Side-chain swaps in a minibinder against an Ascaridoidea glutaredoxin domain

The starting design is a 64-residue, three-helix minibinder, and its target is a glutaredoxin domain-containing protein from Ascaridoidea.

Target: MYLFSYLDGEREKFLLELNKRLASLINQSRLMIFIKGEPDAPKCGFTRQLLELLKDLKADFSSFDILSDESVRQGLKEYSKWPTYPQIYLDGELLGGLDVFREEISDKSFVEKLPKISS

Starting design: MLTPLGRQLRRMLRELLAAGRREDAARAIEAALRAARSERERREVRALKREALRDDDQDDRANQ

This is the structural model for those sequences.
């Protein structure tokens, strides 16, 4: 079945490149978030609440709009083993989403280690 | 930072859900709630439950 062997090879190549891209996105900055929409145009209430929280914390972050790329949206769920968005990464490690992040920041020493926007 | 209970549950949920074992994930959450000794631990377990068991495809609400 030569066709199936060819298609398996193309799928493997695609997944390898996708995983490389996901790792690069996750490490784009110390605090990286995967959200629905953009920081100035959230498309989900969970995303809006997270952005408000990050603004109040003066957190320095980068973001990716998973609605802009279905391969990233579905691939990151598999890569991270976490089924929902938003997804919040600190120094390459998944913290969770909005609700889990709220619990993480109840610890002041954790908040102190978050990257901050200088003013 | 999550408590040790919260961090352990997060690790367990990631492995169970990746394996498609949603009933086991629900049981792990129940066990963690019974093991929790503080309100902080209970809040963490409930937060993990909400995110781990939520259906991402139903996330188009504009009411937040």
């Amino acid at each position: 079945m030569y066709l199936f062997s060819y298609l398996d090879g193309e799928r493997e190549k695609f997944l390898l490149e996708l995983n490389k891209r996901l790792a690069s996105l996750i490490n784009q900055s110390r605090l990286m978030i995967f959200i629905k929409g953009e920081p100035d145009a959230p498309k989900c209430g969970f995303t809006r609440q997270l952005l408000e929280l990050l603004k109040d914390l003066k957190a320095d972050f980068s973001s990716f709009d998973i609605l802009s790329d279905e391969s990233v949206r579905q691939g990151l769920k598999e890569y991270s083993k976490w089924p929902t968005y938003p997804q919040i990464y600190l120094d390459g490690e998944l913290l969770g989403g909005l609700d889990v992040f709220r619990e993480e920041i109840s610890d002041k020493s954790f908040v102190e280690k978050l990257p901050k926007i200088s003013s | 930072m999550l408590t040790p209970l919260g961090r352990q549950l997060r690790r367990m949920l990631r492995e169970l859900l990746a394996a498609g074992r949603r009933e086991d994930a629900a049981r792990a959450i129940e066990a963690a709630l019974r093991a929790a000794r503080s309100e902080r631990e209970r809040r963490e377990v409930r937060a993990l439950k909400r995110e781990a068991l939520r259906d991402d495809d139903q996330d188009d609400r504009a009411n937040q």

All structures and outcomes here are computed, and none has been confirmed by experiment.

The binder's helix 3 lies across target W82, D99 and V100, with its E51 hydrogen bonding to the target backbone from G97 to V100. Helix 1 sets R10 against target L95 and E104, and R14 against target K81, W82 and L94. The binder's first two residues meet target E104, while its acidic tail reaches target K36, R73 and K77. This design is the first baseline. Each step is made on the baseline and replaces it only if predicted to be better.

Step 1 swaps M to L at position 1 and L to R at position 17, which shifts predicted binding unfavorably. At the N-terminus, L1 keeps the backbone-to-backbone hydrogen bond with target E104 but loses those to the side chains of target E104 and D107. In helix 1, R17 rests on target P83 as the leucine did. Helix 3 also sheds contacts with target W82, T84 and V100, and new salt bridges elsewhere apparently do not compensate. Either swap could be responsible, and neither is kept.

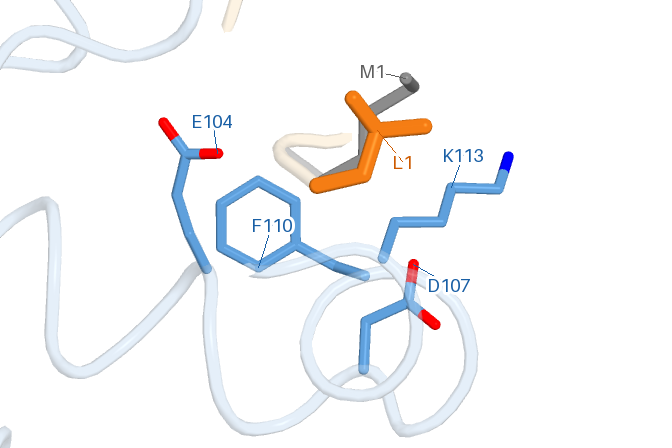
M to L at position 1 beside target E104 and D107, with the old side chain gray, the new one orange and target residues blue. Dashes in these pictures mark polar contacts in a single prediction; a bond that most other predictions lack is treated as absent in the text.

Step 2 evaluates A to E at position 18 with Q to E at position 64, and the result is a looser predicted binder than the baseline. Position 18, in helix 1, still leans on target K81, while the tip of the tail moves from target G45 to K43. Binder D60 even gains a salt bridge to target K36, so the contacts do not explain the loss.

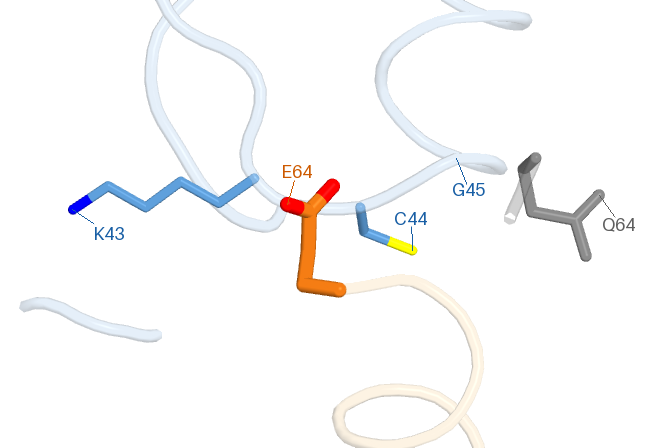
Q to E at position 64 near target K43, C44 and G45, with the old binder laid onto the new pose.

Step 3, D to W at position 56: a far worse predicted binder. In the loop after helix 3, the aspartate forms salt bridges with target K36, R73 and K77 and sits against target T84. Tryptophan only grazes T84. This positive patch probably needs a compact negative partner, which a bulky neutral ring cannot supply.

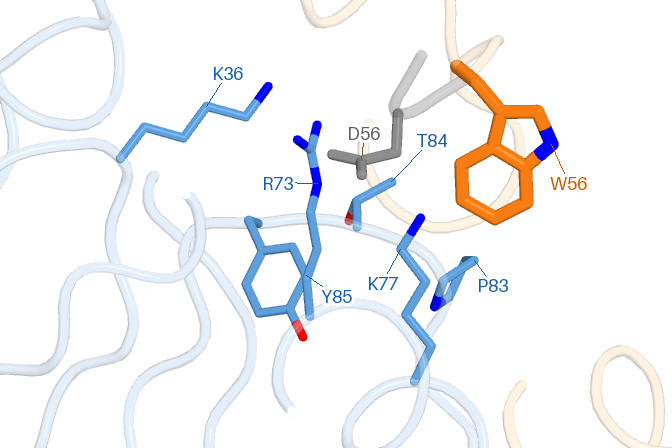
D to W at position 56 among target K36, R73, K77 and T84.

Carrying L to D at position 2 and D to E at position 56, the step 4 binder forms a far weaker modelled interaction than the baseline. It cannot be placed reliably, so its contacts are unknown. A plausible cause is that aspartate brings negative charge where L2 lay against target V100, E103 and E104, though the longer acid at position 56 may also fit poorly.

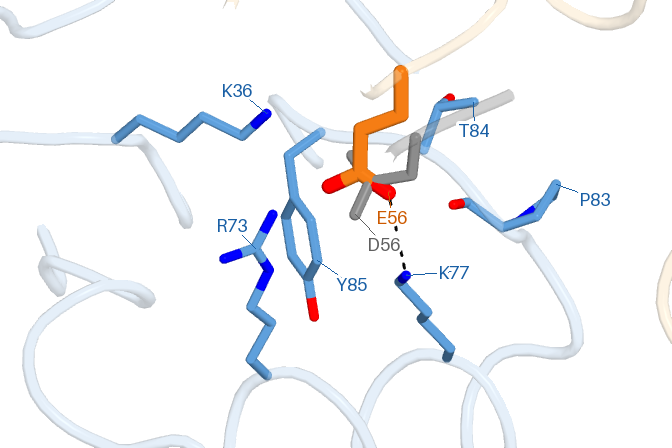
D to E at position 56, shown with target K36, R73 and K77.

In step 5, R to Y at position 14 gives a large loss in predicted affinity. The helix 1 arginine lies along target K81, W82 and L94 and hydrogen bonds to the backbone of target S80. The variant has no trustworthy pose, but a rigid ring seems unlikely to reproduce that combination of flexible stem and polar tip.

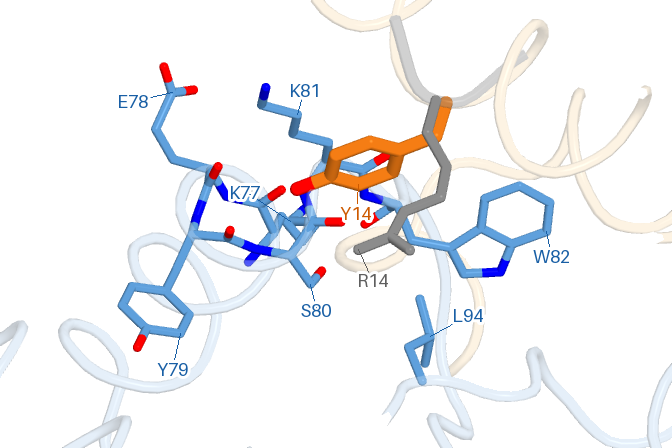
R to Y at position 14 near target S80, K81, W82 and L94, with the variant laid onto the earlier design's pose.

Step 6 looks at L to I at position 13 and E to D at position 51, which together greatly improve predicted binding. In helix 1, position 13 goes from brushing target W82 to having no stable contact. D51 keeps the glutamate's contacts, including those with target W82, T84 and the backbone from G97 to V100. That stretch leads into a target helix, where free backbone NH groups typically welcome a carboxylate. The shorter acid may sit better there, even with target D99 still close, but neither swap is tested alone. Both enter the baseline.

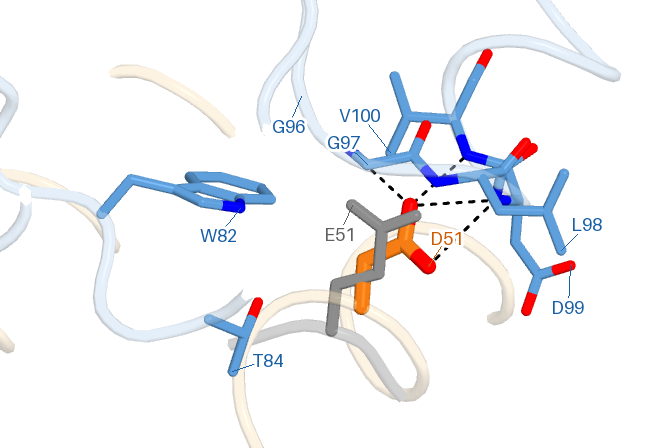
E to D at position 51 beside target W82, T84 and G97 to V100.

Step 7 places M to G at position 1 and I to V at position 29 in the baseline, and predicted binding shifts favorably. G1 keeps the hydrogen bonds to target E104 and D107 and regains a backbone-to-backbone bond with E104 that the step 6 design lacks. Glycine's flexibility may help, although position 29, in helix 2 and without steady target contact, could act indirectly. Binder E15 loses its salt bridge to target K81. Both swaps are carried forward.

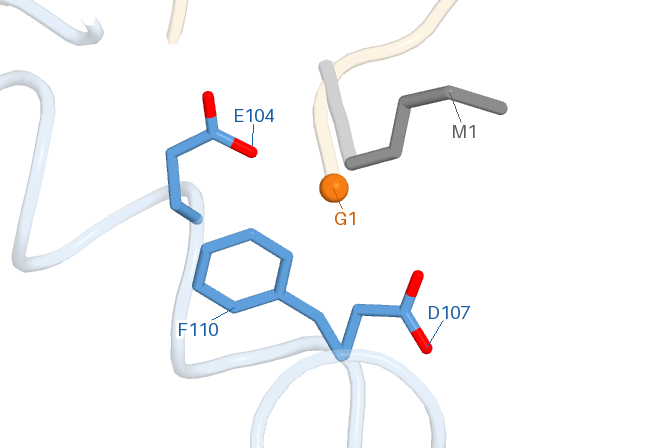
M to G at position 1 near target E104, D107 and F110.

Step 8 evaluates A to V at position 62, and the variant is predicted to bind about as tightly as the baseline. This tail alanine only skims target C44 and G45, and valine finds no lasting contact, so little seems to be at stake. The swap is not kept.

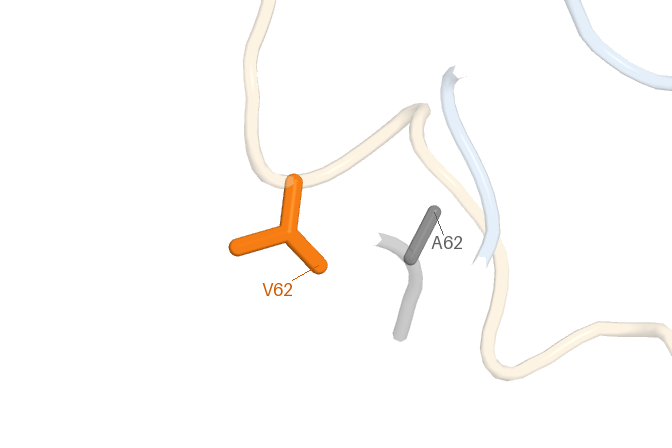
A to V at position 62, with the old binder laid onto the new pose and no target residue close enough to draw.

Step 9, D to N at position 51 and D to G at position 56: a far worse binder in the prediction. N51 retains the backbone hydrogen bonds and replaces the like-charge approach to target D99 with a hydrogen bond, but it has no charge to offer the start of the target helix. G56 gives up the salt bridge to target K77, and binder R54 loses its bond to the backbone of target Y85. Either missing charge could account for the drop.

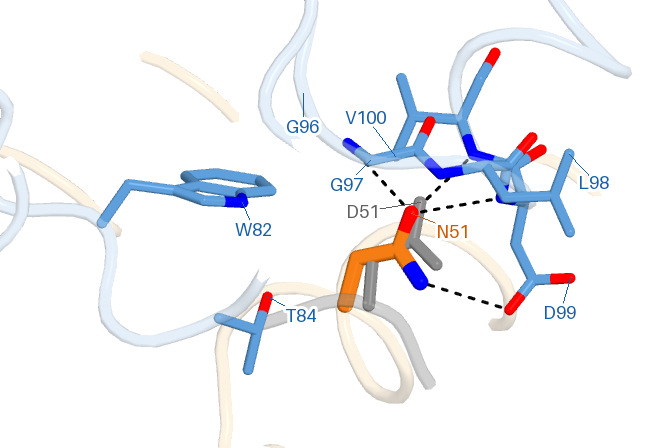
D to N at position 51 beside target W82 and G97 to V100.

With Y replacing L at position 2, the step 10 binder forms a weaker predicted interaction than the baseline. Leucine nestles against target V100, E103 and E104. Tyrosine keeps only V100 and adds a hydrogen bond to the backbone of target L95, which binder R10 gives up for target L94. Binder G1 loses bonds to target E104 and D107, suggesting that the ring displaces the N-terminus.

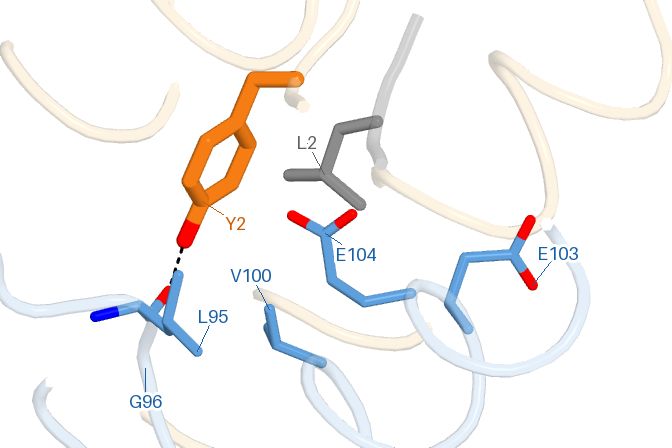
L to Y at position 2 among target L95, V100, E103 and E104.

In step 11, A to D at position 18 with D to W at position 60 gives roughly equal predicted affinity. D18 gains a salt bridge to target K81, while W60 loses the tail's bridges from that position to target K36 and R73. Binder A62 picks up contacts with target G45 and F46. Gains and losses may cancel, or all may be minor. The baseline stays.

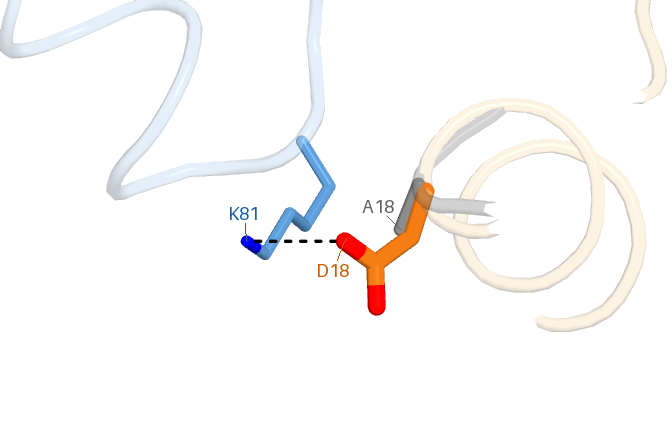
A to D at position 18 next to target K81.

Step 12 looks at A to M at position 62 and N to G at position 63, which hardly move predicted binding. M62 makes only glancing contact with target K43, C44 and G45, and G63 drops the asparagine's faint contacts with target C44, G45 and R48. This end of the tail appears loosely engaged, and neither swap is kept.

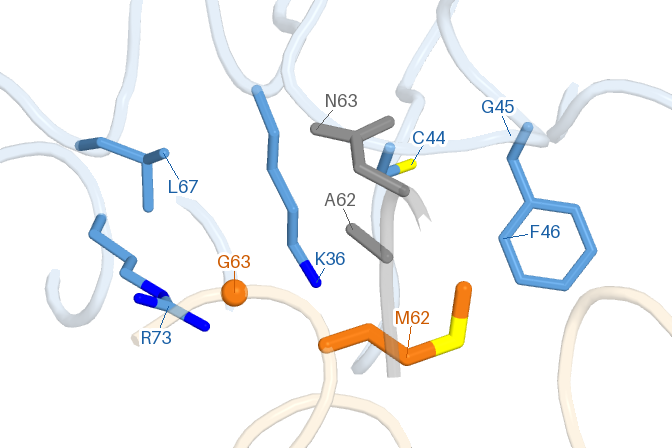
A to M at position 62 and N to G at position 63 near target C44, G45 and F46, with the old binder laid onto the new pose.

Step 13 puts R to T at position 43 and D to L at position 59 into the baseline, shifting predicted binding unfavorably. On helix 3, a salt bridge to target E103 becomes a hydrogen bond. In the tail, position 59 leaves target K36 for target F46, and binder D56 loses its bridge to target K77. Weaker charge pairing at either site is a reasonable explanation.

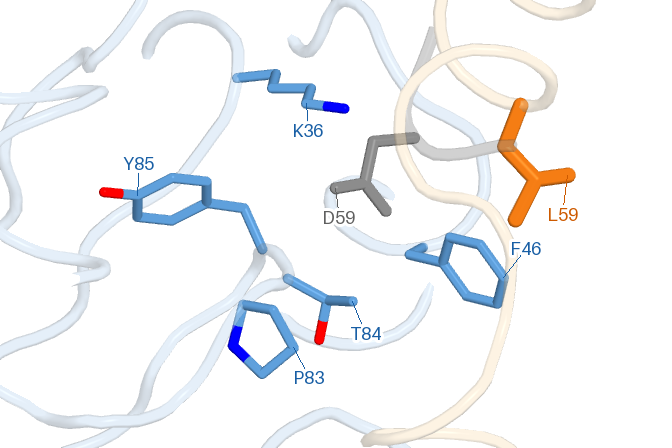
D to L at position 59 near target K36 and F46.

Step 14 evaluates R to H at position 50 with D to T at position 51, and the result is a far looser predicted binder. No dependable pose emerges. In the baseline, R50 pairs with target D99 and D51 holds the adjoining target backbone. Threonine is uncharged and branched, so it may be unable to take over the aspartate's role, but the histidine's share is unknown.

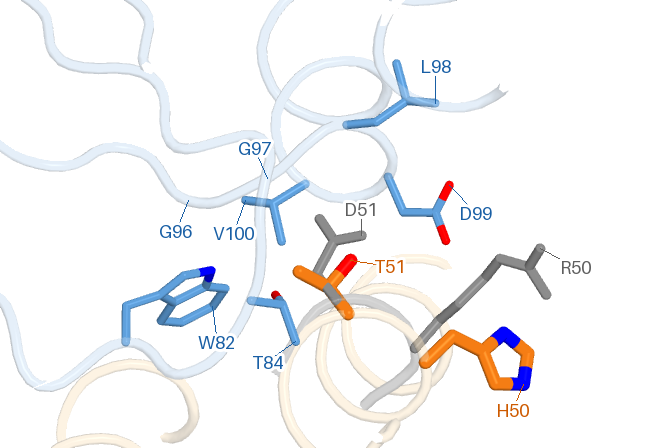
R to H at position 50 and D to T at position 51, shown with target W82 and G97 to V100.

Step 15, R to M at position 50 and A to G at position 62: essentially no change in predicted binding. M50 loses the salt bridge to target D99 and scarcely reaches it, while G62 loses light contact with target C44 and G45. The bridge therefore looks dispensable, which points toward position 51 as the larger problem in step 14. The baseline is unchanged.

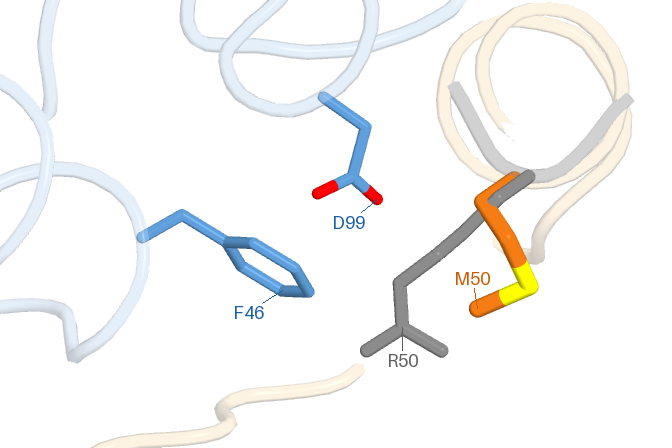
R to M at position 50 near target F46 and D99.

Carrying L to A at position 2, the step 16 binder has a weaker modelled interaction than the baseline. Alanine no longer reaches target V100 or E103 and only brushes E104. Binder G1 and R10 lose bonds to target E104, and binder R14 comes away from target L94. The leucine's bulk seems to steady the surrounding contacts.

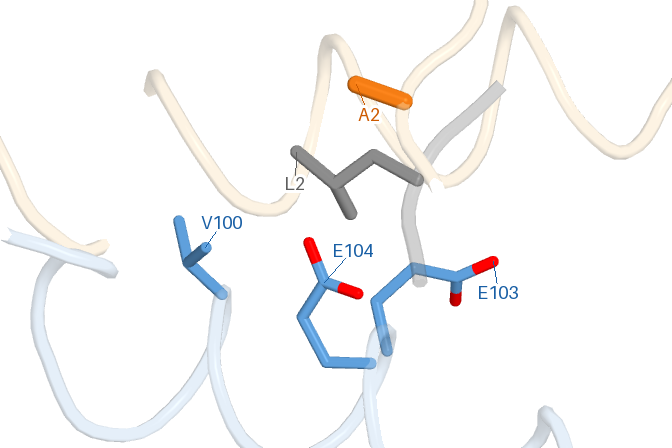
L to A at position 2 beside target V100, E103 and E104.

In step 17, A to G at position 18 gives a gain in predicted affinity. Alanine rests on target K81, whereas glycine hardly meets it, so the contacts do not explain the improvement. Extra room or backbone freedom in helix 1 is one possibility. G18 joins the baseline.

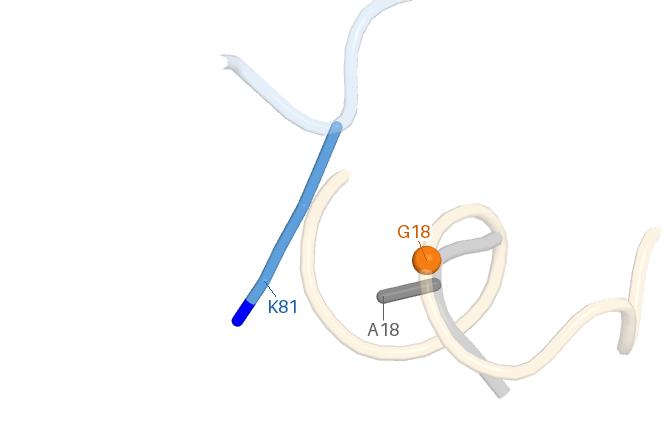
A to G at position 18 next to target K81.

Step 18 looks at L to K at position 2, which impairs predicted binding. Lysine leaves target V100, E103 and E104 for a salt bridge with target D107. Binder G1 loses hydrogen bonds to target E104 and D107, and binder R10 loses its bridge to E104. As with tyrosine and alanine, removing the leucine appears to unsettle its neighbors, and the new charge pair does not make up for it.

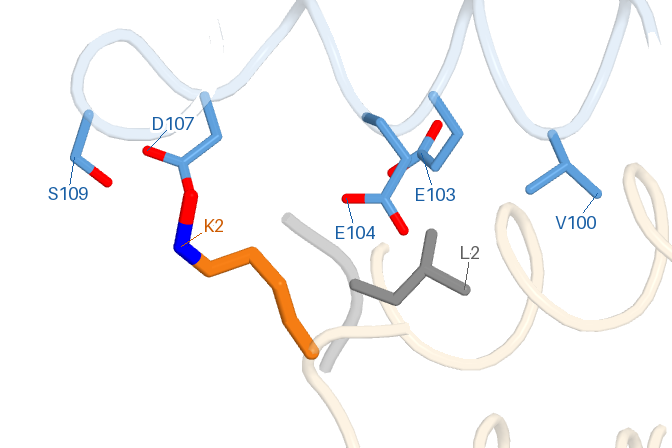
L to K at position 2 among target V100, E103, E104 and D107.

Step 19 places D to Q at position 51 and A to S at position 52 in the baseline, and predicted binding shifts sharply for the worse. Q51 still bonds to the backbone of target L98 and D99 but loses the hydrogen bonds with target T84, G97 and V100. Binder S52 and L48 both lose hold of target W82, and binder A47 leaves target V100. A longer, neutral residue at 51, a polar one at 52, or both may unseat helix 3. Neither swap is kept.

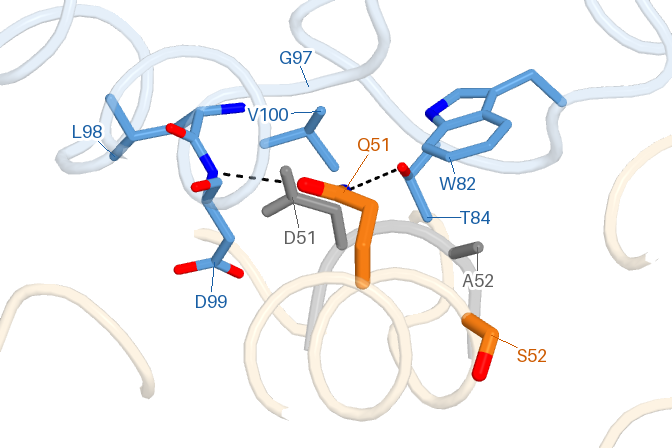
D to Q at position 51 and A to S at position 52 beside target W82, T84 and G97 to V100.

The best design is the step 17 baseline, predicted to bind far better than the start and modelled with a confident interface. It differs from the start by carrying G1, I13, G18, V29 and D51.

Final design: GLTPLGRQLRRMIRELLGAGRREDAARAVEAALRAARSERERREVRALKRDALRDDDQDDRANQ

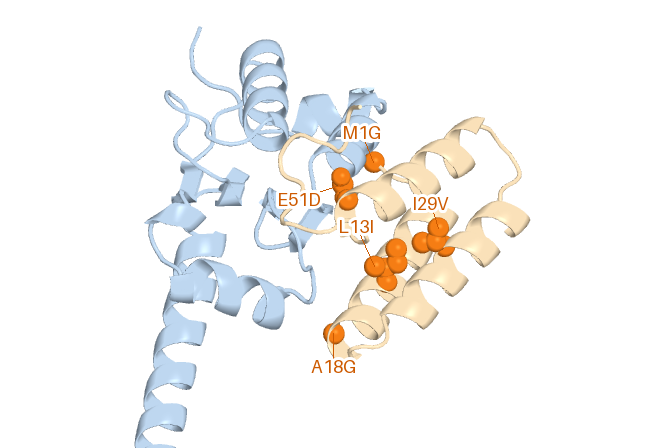
The whole final complex, with the target pale blue, the binder pale orange and side chains that differ from the start as orange spheres.

The predictions favor a binder that presents a short acid at position 51 to the target backbone from G97 to V100, with nonpolar residues at 47, 48 and 52 covering target W82 and V100. They favor aspartate at 56, facing target K36, R73 and K77, and arginine at 14, lying along target K81 and W82. At position 2, leucine does better than aromatic, small or positive replacements, apparently by supporting the bonds from binder G1 and R10 to target E104. Glycine is favored at 18 and suits position 1, where the contacts run through the backbone. R43 and D59 are worth retaining, though they were only changed together.

The main things to avoid are a bulky ring at binder position 14 or 56 and a neutral residue at 51. Asparagine, threonine and glutamine at 51 all come with large predicted losses, although each is paired with another swap. Binder positions 62 and 63 tolerate the changes tried, as does position 50 with methionine. An added salt bridge is no guarantee of tighter predicted binding, especially when it costs established hydrogen bonds and nonpolar contacts.